# Nanobody variants against a bacterial MoaD family protein

Target, a MoaD family protein from bacteria: MLIKYFADVRQLSGCEDQPWTKAAPTLRELLEGLGAQHGAGFRERVFSGQELSPTIIILVNGHHVAHLQGLQTKLGPEDTVAIFPMVAGG

Starting nanobody, numbered sequentially along the chain: EVQLVESGGGLVQPGGSLRLSCTASGMILNVLLWGWYRQAPGNQRELAATISFIGITSYADSVKGRFTISRDKNTVYLQMNSLKPEDTAVYYCHLVQEPTREPVGSYWGQGTQVTVSS

This is the structural model for those sequences.
């Protein structure tokens, strides 16, 4: 699957686009894997406790995850996941 | 920097239709997401419909098949068909964009009232 990062999320990931070939059956598992790779700053930006941060927007194949199953949204190897802030960082 | 102006709300009978418009003005660059939230009295604001930067639309289950979002240049539309009393809310336009060298901008309209009542 392909991960696209925007704005301050891109700065925390260190890249704009990232292929992800590891097992990530749900959005939660994907984000936990990305947090393990990119570090605590990325994890703290994306998560608020155990939930998705309310200031982060995630699209799966262009669909907002609030219209899917949120963190439980199932993912596949052909999916594109876009991660960007809902509000300007800072 | 970006201003959003909604129009097209009003009073309509159940089963009726309305078309909301949201026109963006100012510095519009890389729109990442554009859409409509709605808020009924006493409820939290709900994300009703979005159109993404790749043109893919997304809808809440409560409006699927009845609402259609579309974009033409700097205007986004929400066609609302088969309206129900449960659709009564203030509808807010929301735009997220990333300018080439500026931080992400998140902008809200002032809202337009939609009332579905017999």
């Amino acid at each position: 699957m392909l991960i696209k990062y925007f704005a301050d999320v891109r700065q925390l990931s260190g890249c704009e686009d990232q292929p992800w070939t590891k097992a990530a059956p749900t959005l939660r598992e994907l984000l936990e894997g990305l947090g393990a790779q990119h570090g605590a700053g990325f994890r703290e930006r994306v998560f608020s406790g155990q939930e998705l941060s309310p200031t982060i927007i995630i699209l799966v194949n262009g669909h907002h995850v609030a219209h899917l199953q949120g963190l439980q949204t199932k993912l596949g190897p052909e999916d594109t996941v876009a991660i960007f802030p809902m509000v300007a960082g800072g | 920097e970006v201003q959003l102006v909604e129009s097209g709300g009003g009073l309509v009978q159940p089963g009726g239709s309305l078309r909301l418009s949201c026109t963006a003005s100012g510095m519009i660059l890389n729109v990442l997401l554009w859409g409509w939230y709605r808020q009924a009295p006493g409820n939290q604001r709900e994300l009703a419909a979005t159109i993404s930067f790749i043109g893919i639309t997304s809808y809440a289950d409560s409006v699927k098949g009845r609402f259609t979002i579309s974009r033409d240049k700097n205007t986004v539309y929400l066609q609302m068909n088969s309206l129900k009393p449960e659709d009564t809310a203030v509808y807010y336009c929301h735009l997220v964009q990333e300018p080439t060298r500026e931080p992400v901008g998140s902008y809200w309209g002032q809202g337009t009232q939609v009332t579905v009542s017999s």

All structures and binding outcomes here are computer predictions, not measurements.

## CDR2 and the target's N61–H67 stretch

The first variant carried I56S in CDR2, where isoleucine had rested against target G62 and H63. In its presence, predicted binding appeared enhanced, and it became the best design so far. S56 kept the G62 contact and hydrogen-bonded to the backbone of target N61, suggesting that a small polar group suits this loop. Elsewhere, binder F53 gained target A82, and binder V104 gained target V87.

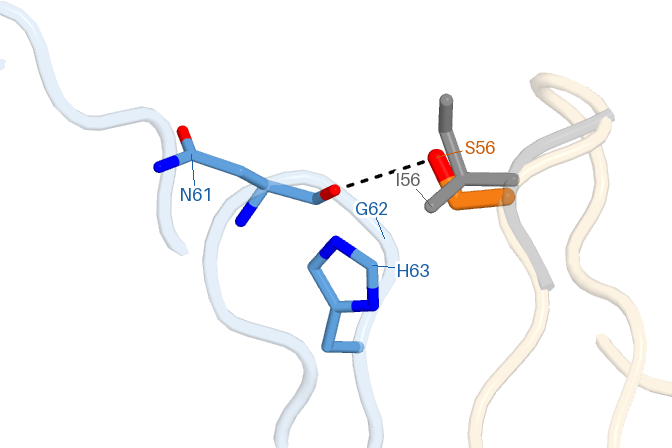
I56S is shown beside target N61, G62 and H63, with the old side chain gray, the new one orange and target residues blue. In every panel, a dashed line is a polar contact in that particular model; the discussion ignores those that don't recur across predictions.

S52D replaced a CDR2 serine that lay against target G62. Predicted affinity stood far below that of the best design so far, with no reliable docking. Glycine offers little beyond backbone, so a charge pressed against it probably lacked a partner.

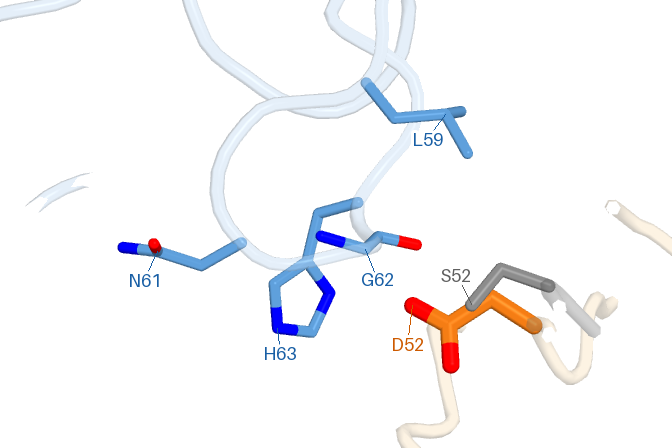
S52D is shown with target L59, N61, G62 and H63.

T57I changed a CDR2 residue whose backbone hydrogen-bonded to target H63. The variant was predicted to bind much worse, and its placement was uncertain. The contacts do not explain this, since isoleucine has the same backbone groups.

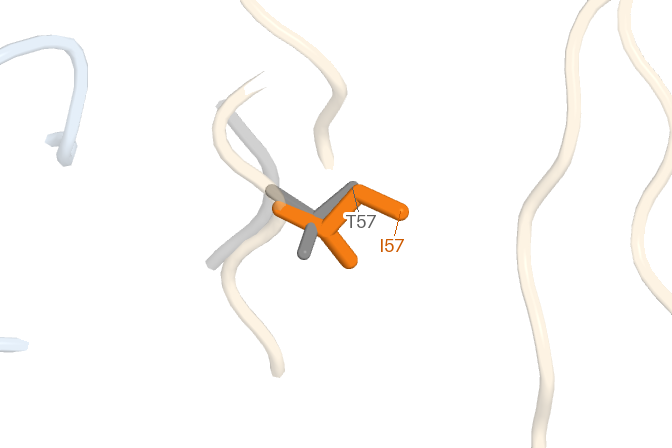
T57I is shown with no target residue near enough to draw.

S58A removed the hydroxyl from a CDR2 serine that touched target H63 and H67 and hydrogen-bonded to H67. With alanine there, modelled binding appeared greatly diminished, and no trustworthy complex emerged. So small a change suggested that the hydroxyl was an important anchor.

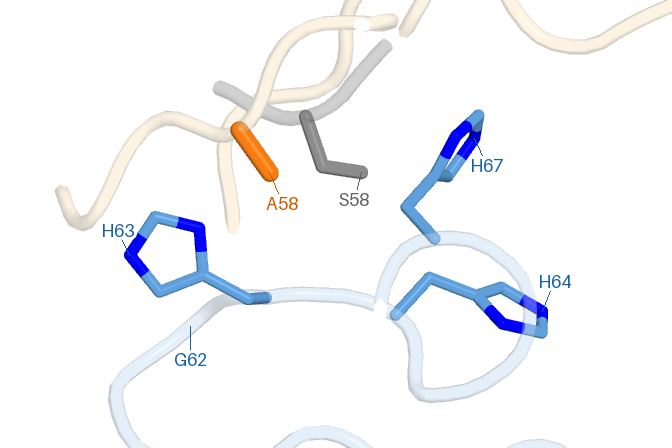
S58A is shown with target G62, H63, H64 and H67.

L32I+T50Q+S58Y+H94V spanned all three CDRs. Binder L32 had contacted target F6 and F84, T50 had grazed target H64, S58 had bonded to target H67, and binder H94 had leaned on target M86. Computed affinity fell far below that of the best design so far, without a dependable pose. Losing the small hydroxyl side chain at 58 may have sufficed, but the four effects could not be separated.

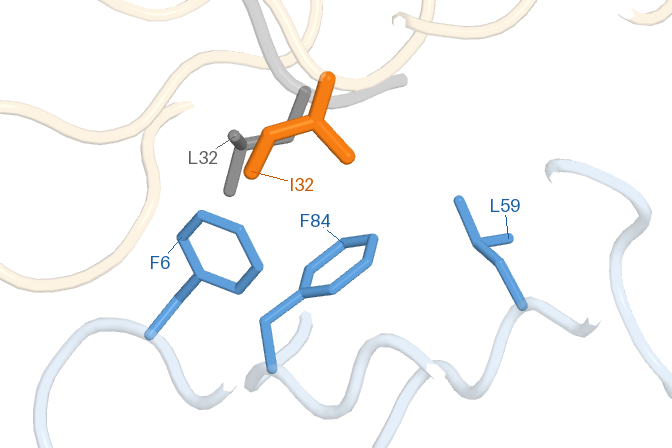
L32I is shown with target F6, L59 and F84.

S56R replaced the serine that bonded to the backbone of target N61 and touched G62. This variant was predicted to bind far more weakly and found no convincing position. The site had accommodated isoleucine, so arginine's length or charge was the likely difficulty.

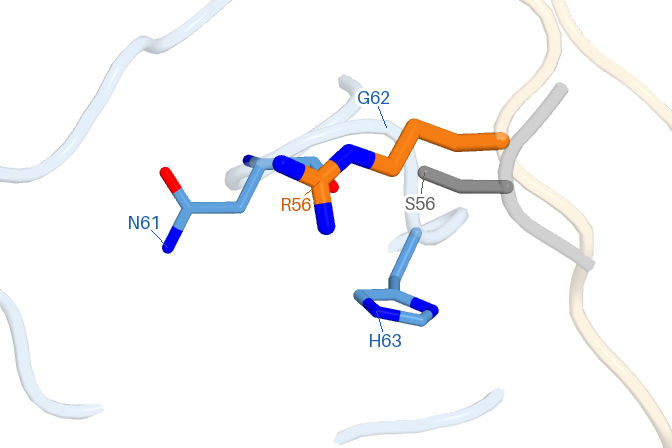
S56R is shown with target N61, G62 and H63.

## CDR3 and the target surface around F6 and F84

E98Y altered a CDR3 glutamate that touched target F6, hydrogen-bonded to the backbone of A7 and formed a salt bridge with R10. With tyrosine present, predicted binding appeared sharply reduced, and the complex was poorly defined. A neutral ring cannot replace that charge pairing, which probably helped hold the loop against the target.

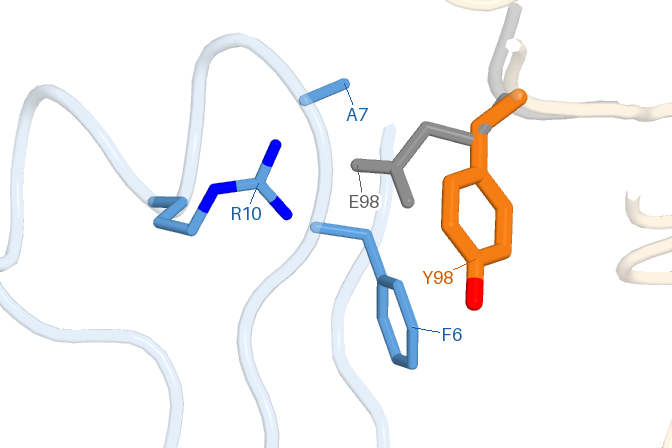
E98Y, laid onto the earlier design's pose, is shown with target F6, A7 and R10.

V96P changed a CDR3 valine that sat against target F84. Affinity was computed to lie well below that of the best design so far, with no credible arrangement of the chains. Proline restricts the backbone and removes its amide hydrogen, which may have distorted the base of CDR3.

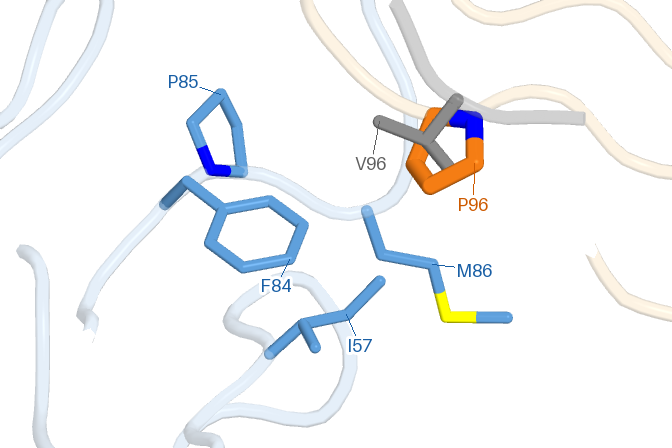
V96P is shown with target I57, F84, P85 and M86.

V96Y put an aromatic ring at the same contact with target F84. The variant was predicted to bind much worse and could not be placed reliably. Tyrosine was probably too bulky; together with the proline result, this pointed to a snug site suited to valine's shape.

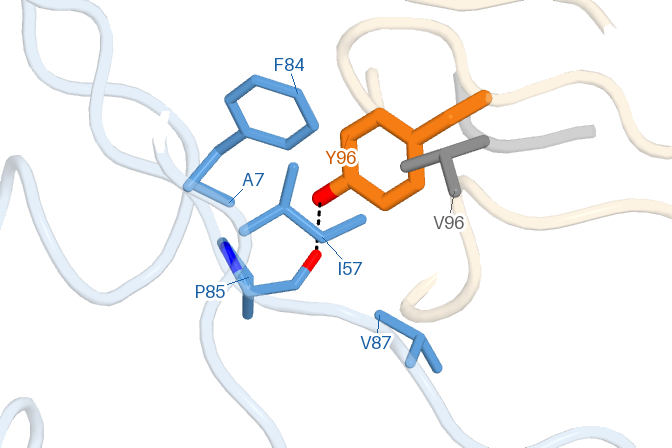
V96Y is shown with target A7, I57, F84, P85 and V87.

V104D introduced a charge where CDR3 had contacted target P85, V87 and A88. In its presence, modelled binding appeared essentially unaffected, and the substitution was not kept. D104 only skimmed target V87. Valine's contacts apparently contributed little, and the aspartate may have stayed exposed to water.

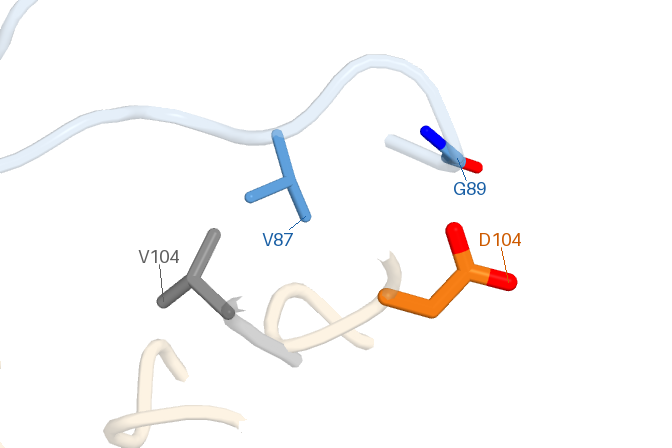
V104D is shown with target V87 and G89, with the old binder laid onto the new pose.

## Contacts across the CDR loops

L32Y+F53L+Y59G+P103M again involved all three CDRs. Binder L32 had met target F6 and F84, while F53 had covered target F6, L59 and A82. The backbone of Y59 had bonded to target H67, and P103 had brushed target A88. Predicted affinity stood far beneath that of the best design so far, and the binding mode was unresolved. Reshaped hydrophobic packing or a more flexible CDR2 could have been responsible, but no substitution was isolated.

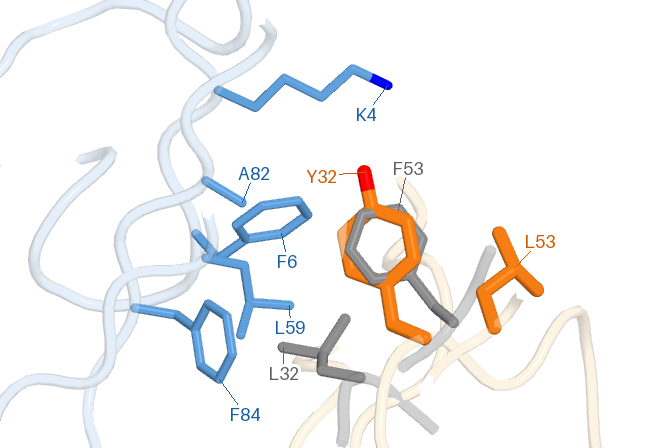
L32Y and F53L are shown with target K4, F6, L59, A82 and F84.

T50A+S58T+E102Y+V104I paired changes in CDR2 and CDR3. Binder T50 had grazed target H64, S58 had touched target H63 and bonded to H67, E102 had lacked a steady partner, and V104 had met target P85, V87 and A88. The variant was predicted to bind better and became the best design so far.

A50 made no lasting contact. T58 kept the H67 bond, packed against target H64 and bonded to its backbone. Y102 brushed target Q11, and I104 lay against target A7, P85 and A88. The unchanged binder R101 now touched target R10 and hydrogen-bonded to it through its own backbone, despite their like charges. A better-seated CDR3 may have helped, though the gain belonged to the set as a whole.

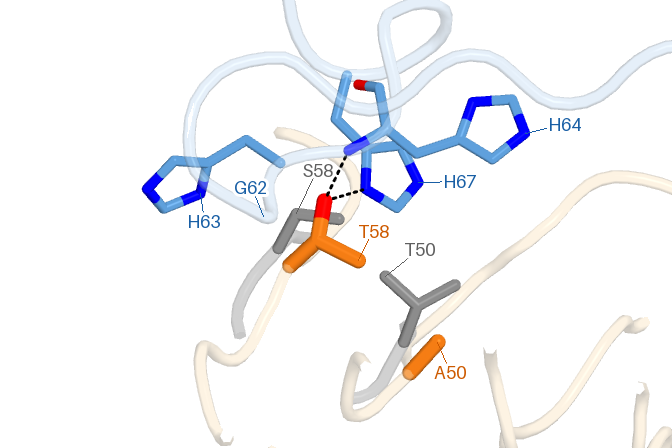
S58T and T50A are shown with target G62, H63, H64 and H67.

F53V+Y59N+E98L+I104Y came next. Binder F53 had contacted target K4, F6, L59 and A82, and the Y59 backbone had bonded to target H67. E98 had engaged target F6, A7 and R10, and I104 had met target A7, P85 and A88. With these substitutions, computed binding appeared severely diminished, and no dependable complex formed. Losing the salt bridge was a plausible cause, as with E98Y, although the smaller residue at 53 and the other changes may have contributed.

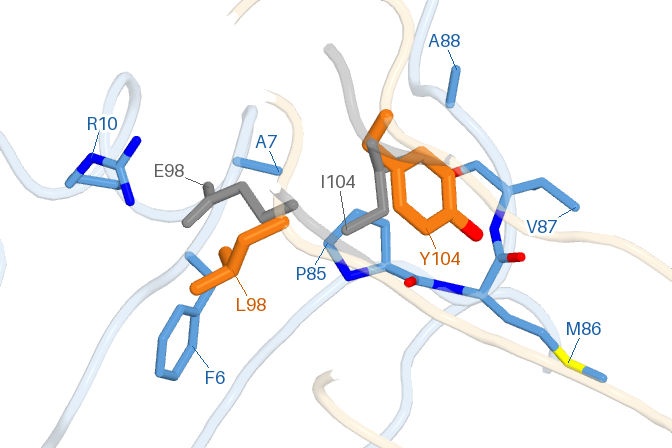
I104Y and E98L, laid onto the earlier design's pose, are shown with target F6, A7, R10 and P85 through A88.

T58S restored serine where threonine had touched target H63, H64 and H67 and bonded to the latter two. Predicted affinity rose above that of the best design so far, and this variant took its place. S58 gave up the packing on H64 but kept both hydrogen bonds. The hydroxyl therefore seemed to be what mattered, with threonine's methyl a likely hindrance. The preceding gain presumably came from among T50A, E102Y and V104I.

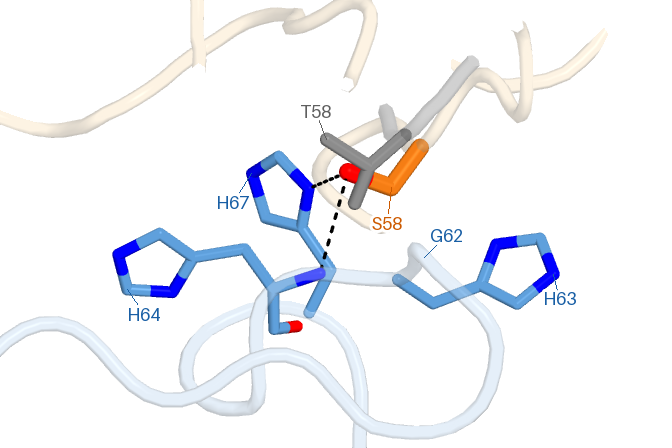
T58S is shown with target G62, H63, H64 and H67.

S52D was made in this updated background, where the serine still lay against target G62. The variant was predicted to bind far worse, with no reliable docking. The repeated result supported the idea that this close approach to the target's loop leaves little room for a carboxylate.

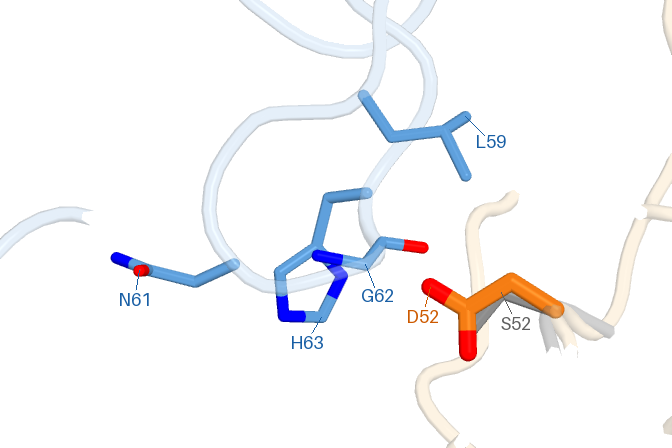
S52D, laid onto the earlier design's pose, is shown with target L59, N61, G62 and H63.

## CDR3 and the target's C-terminal tail

R101E+Y102A+P103E+S106Q rewrote much of CDR3. Binder R101 had lain against target R10 and formed a salt bridge with target E16. Y102 had grazed target A7, P103 had lacked a steady contact, and S106 had skimmed target V87, A88 and G89. In the presence of these substitutions, predicted binding appeared greatly diminished, and the nanobody shifted on the target.

E101 had no stable partner, while A102 brushed target F6 and R10, and E103 brushed F6. Q106 packed against target F84 and V87 and bonded to the backbone of P85 and V87. Binder W108 also bonded to the V87 backbone. However, binder L32 lost target F84, and L33 lost both I57 and F84. The new hydrogen bonds apparently could not make up for the lost hydrophobic packing and salt bridge.

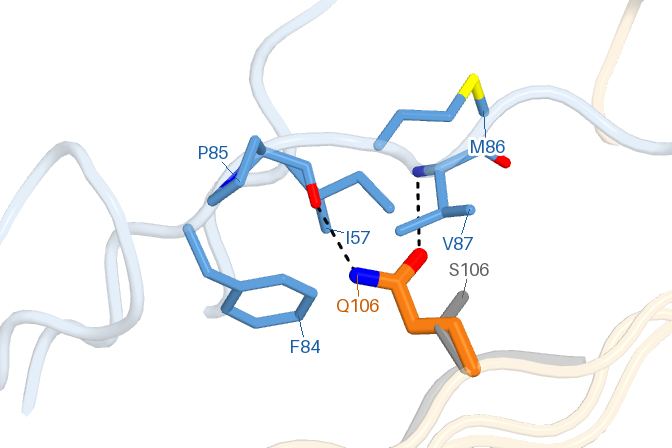
S106Q is shown with target I57 and F84 through V87, with the old binder laid onto the new pose.

S56M+S58E+S106M+Y107R changed two residues each in CDR2 and CDR3. Binder S56 had bonded to the target's N61 backbone, and S58 to target H67 and the H64 backbone. S106 had lightly touched the target's tail, and Y107 had made no steady contact. Modelled affinity stood far below that of the best design so far, and placement was uncertain. Removing both CDR2 hydroxyls was a likely cause, consistent with S56R and S58A, but was not tested separately.

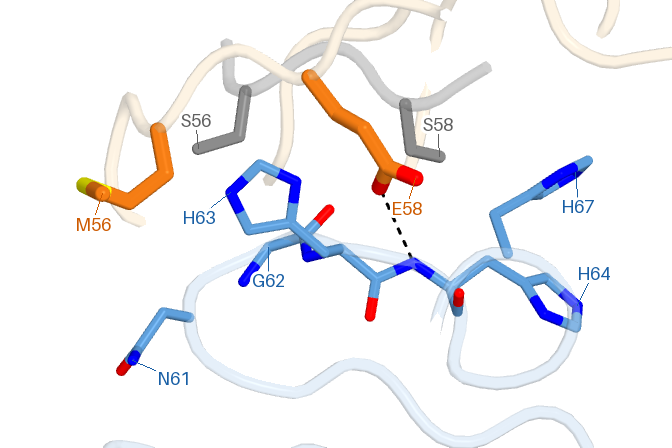
S58E and S56M are shown with target N61 through H64 and H67.

P103L replaced a CDR3 proline that had no consistent target contact. The variant was predicted to bind about as well and was not carried forward. L103 only grazed target A7, suggesting a peripheral position where added hydrophobic surface offered little.

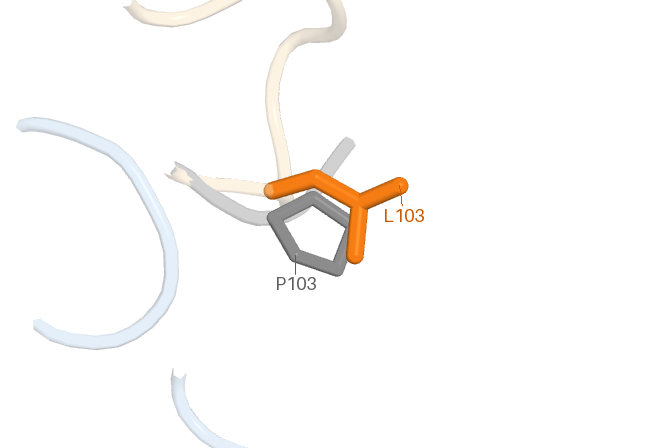
P103L is shown with no target residue near enough to draw.

## The whole interface

The best design overall was the T58S variant, which differed from the start by T50A+I56S+E102Y+V104I. It was predicted to bind far better than the starting nanobody, with a confidently modelled interface.

Final sequence: EVQLVESGGGLVQPGGSLRLSCTASGMILNVLLWGWYRQAPGNQRELAAAISFIGSTSYADSVKGRFTISRDKNTVYLQMNSLKPEDTAVYYCHLVQEPTRYPIGSYWGQGTQVTVSS

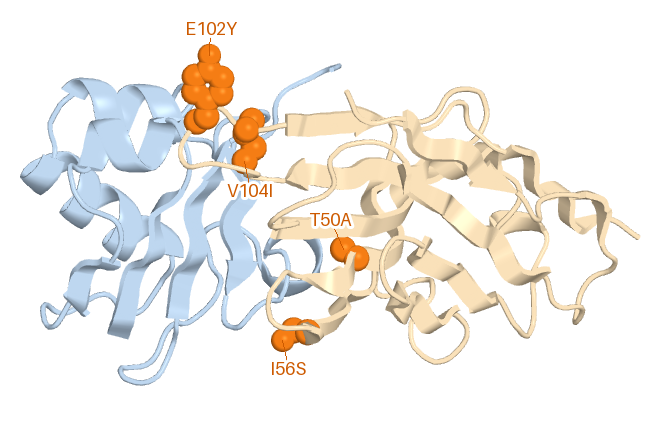
The final complex is shown with the target pale blue, the binder pale orange and side chains that differ from the start as orange spheres.

The predictions favor hydrophobic cover for target F6, I57, L59, A82 and F84, supplied by binder L32, L33, F53 and a compact V96. Binder Y37, H94 and W108 add packing around target M86. Of these positions, only 96 was tested alone.

Along target N61–H67, they favor small, uncharged side chains: serines at binder 52, 56 and 58, the last two making hydrogen bonds. Binder 57, 59 and 60 add backbone bonds, and threonine is preferred to isoleucine at 57. In CDR3, they favor an acid at 98 facing target R10 and, less certainly, arginine at 101 facing target E16. Positions 103 and 104 appear more tolerant.

The predictions argue against charged or long side chains at the CDR2 serines, losing the hydroxyl at 58 or the charge at 98, proline or a large ring at 96, and gaining bonds to the target's tail at the expense of hydrophobic packing.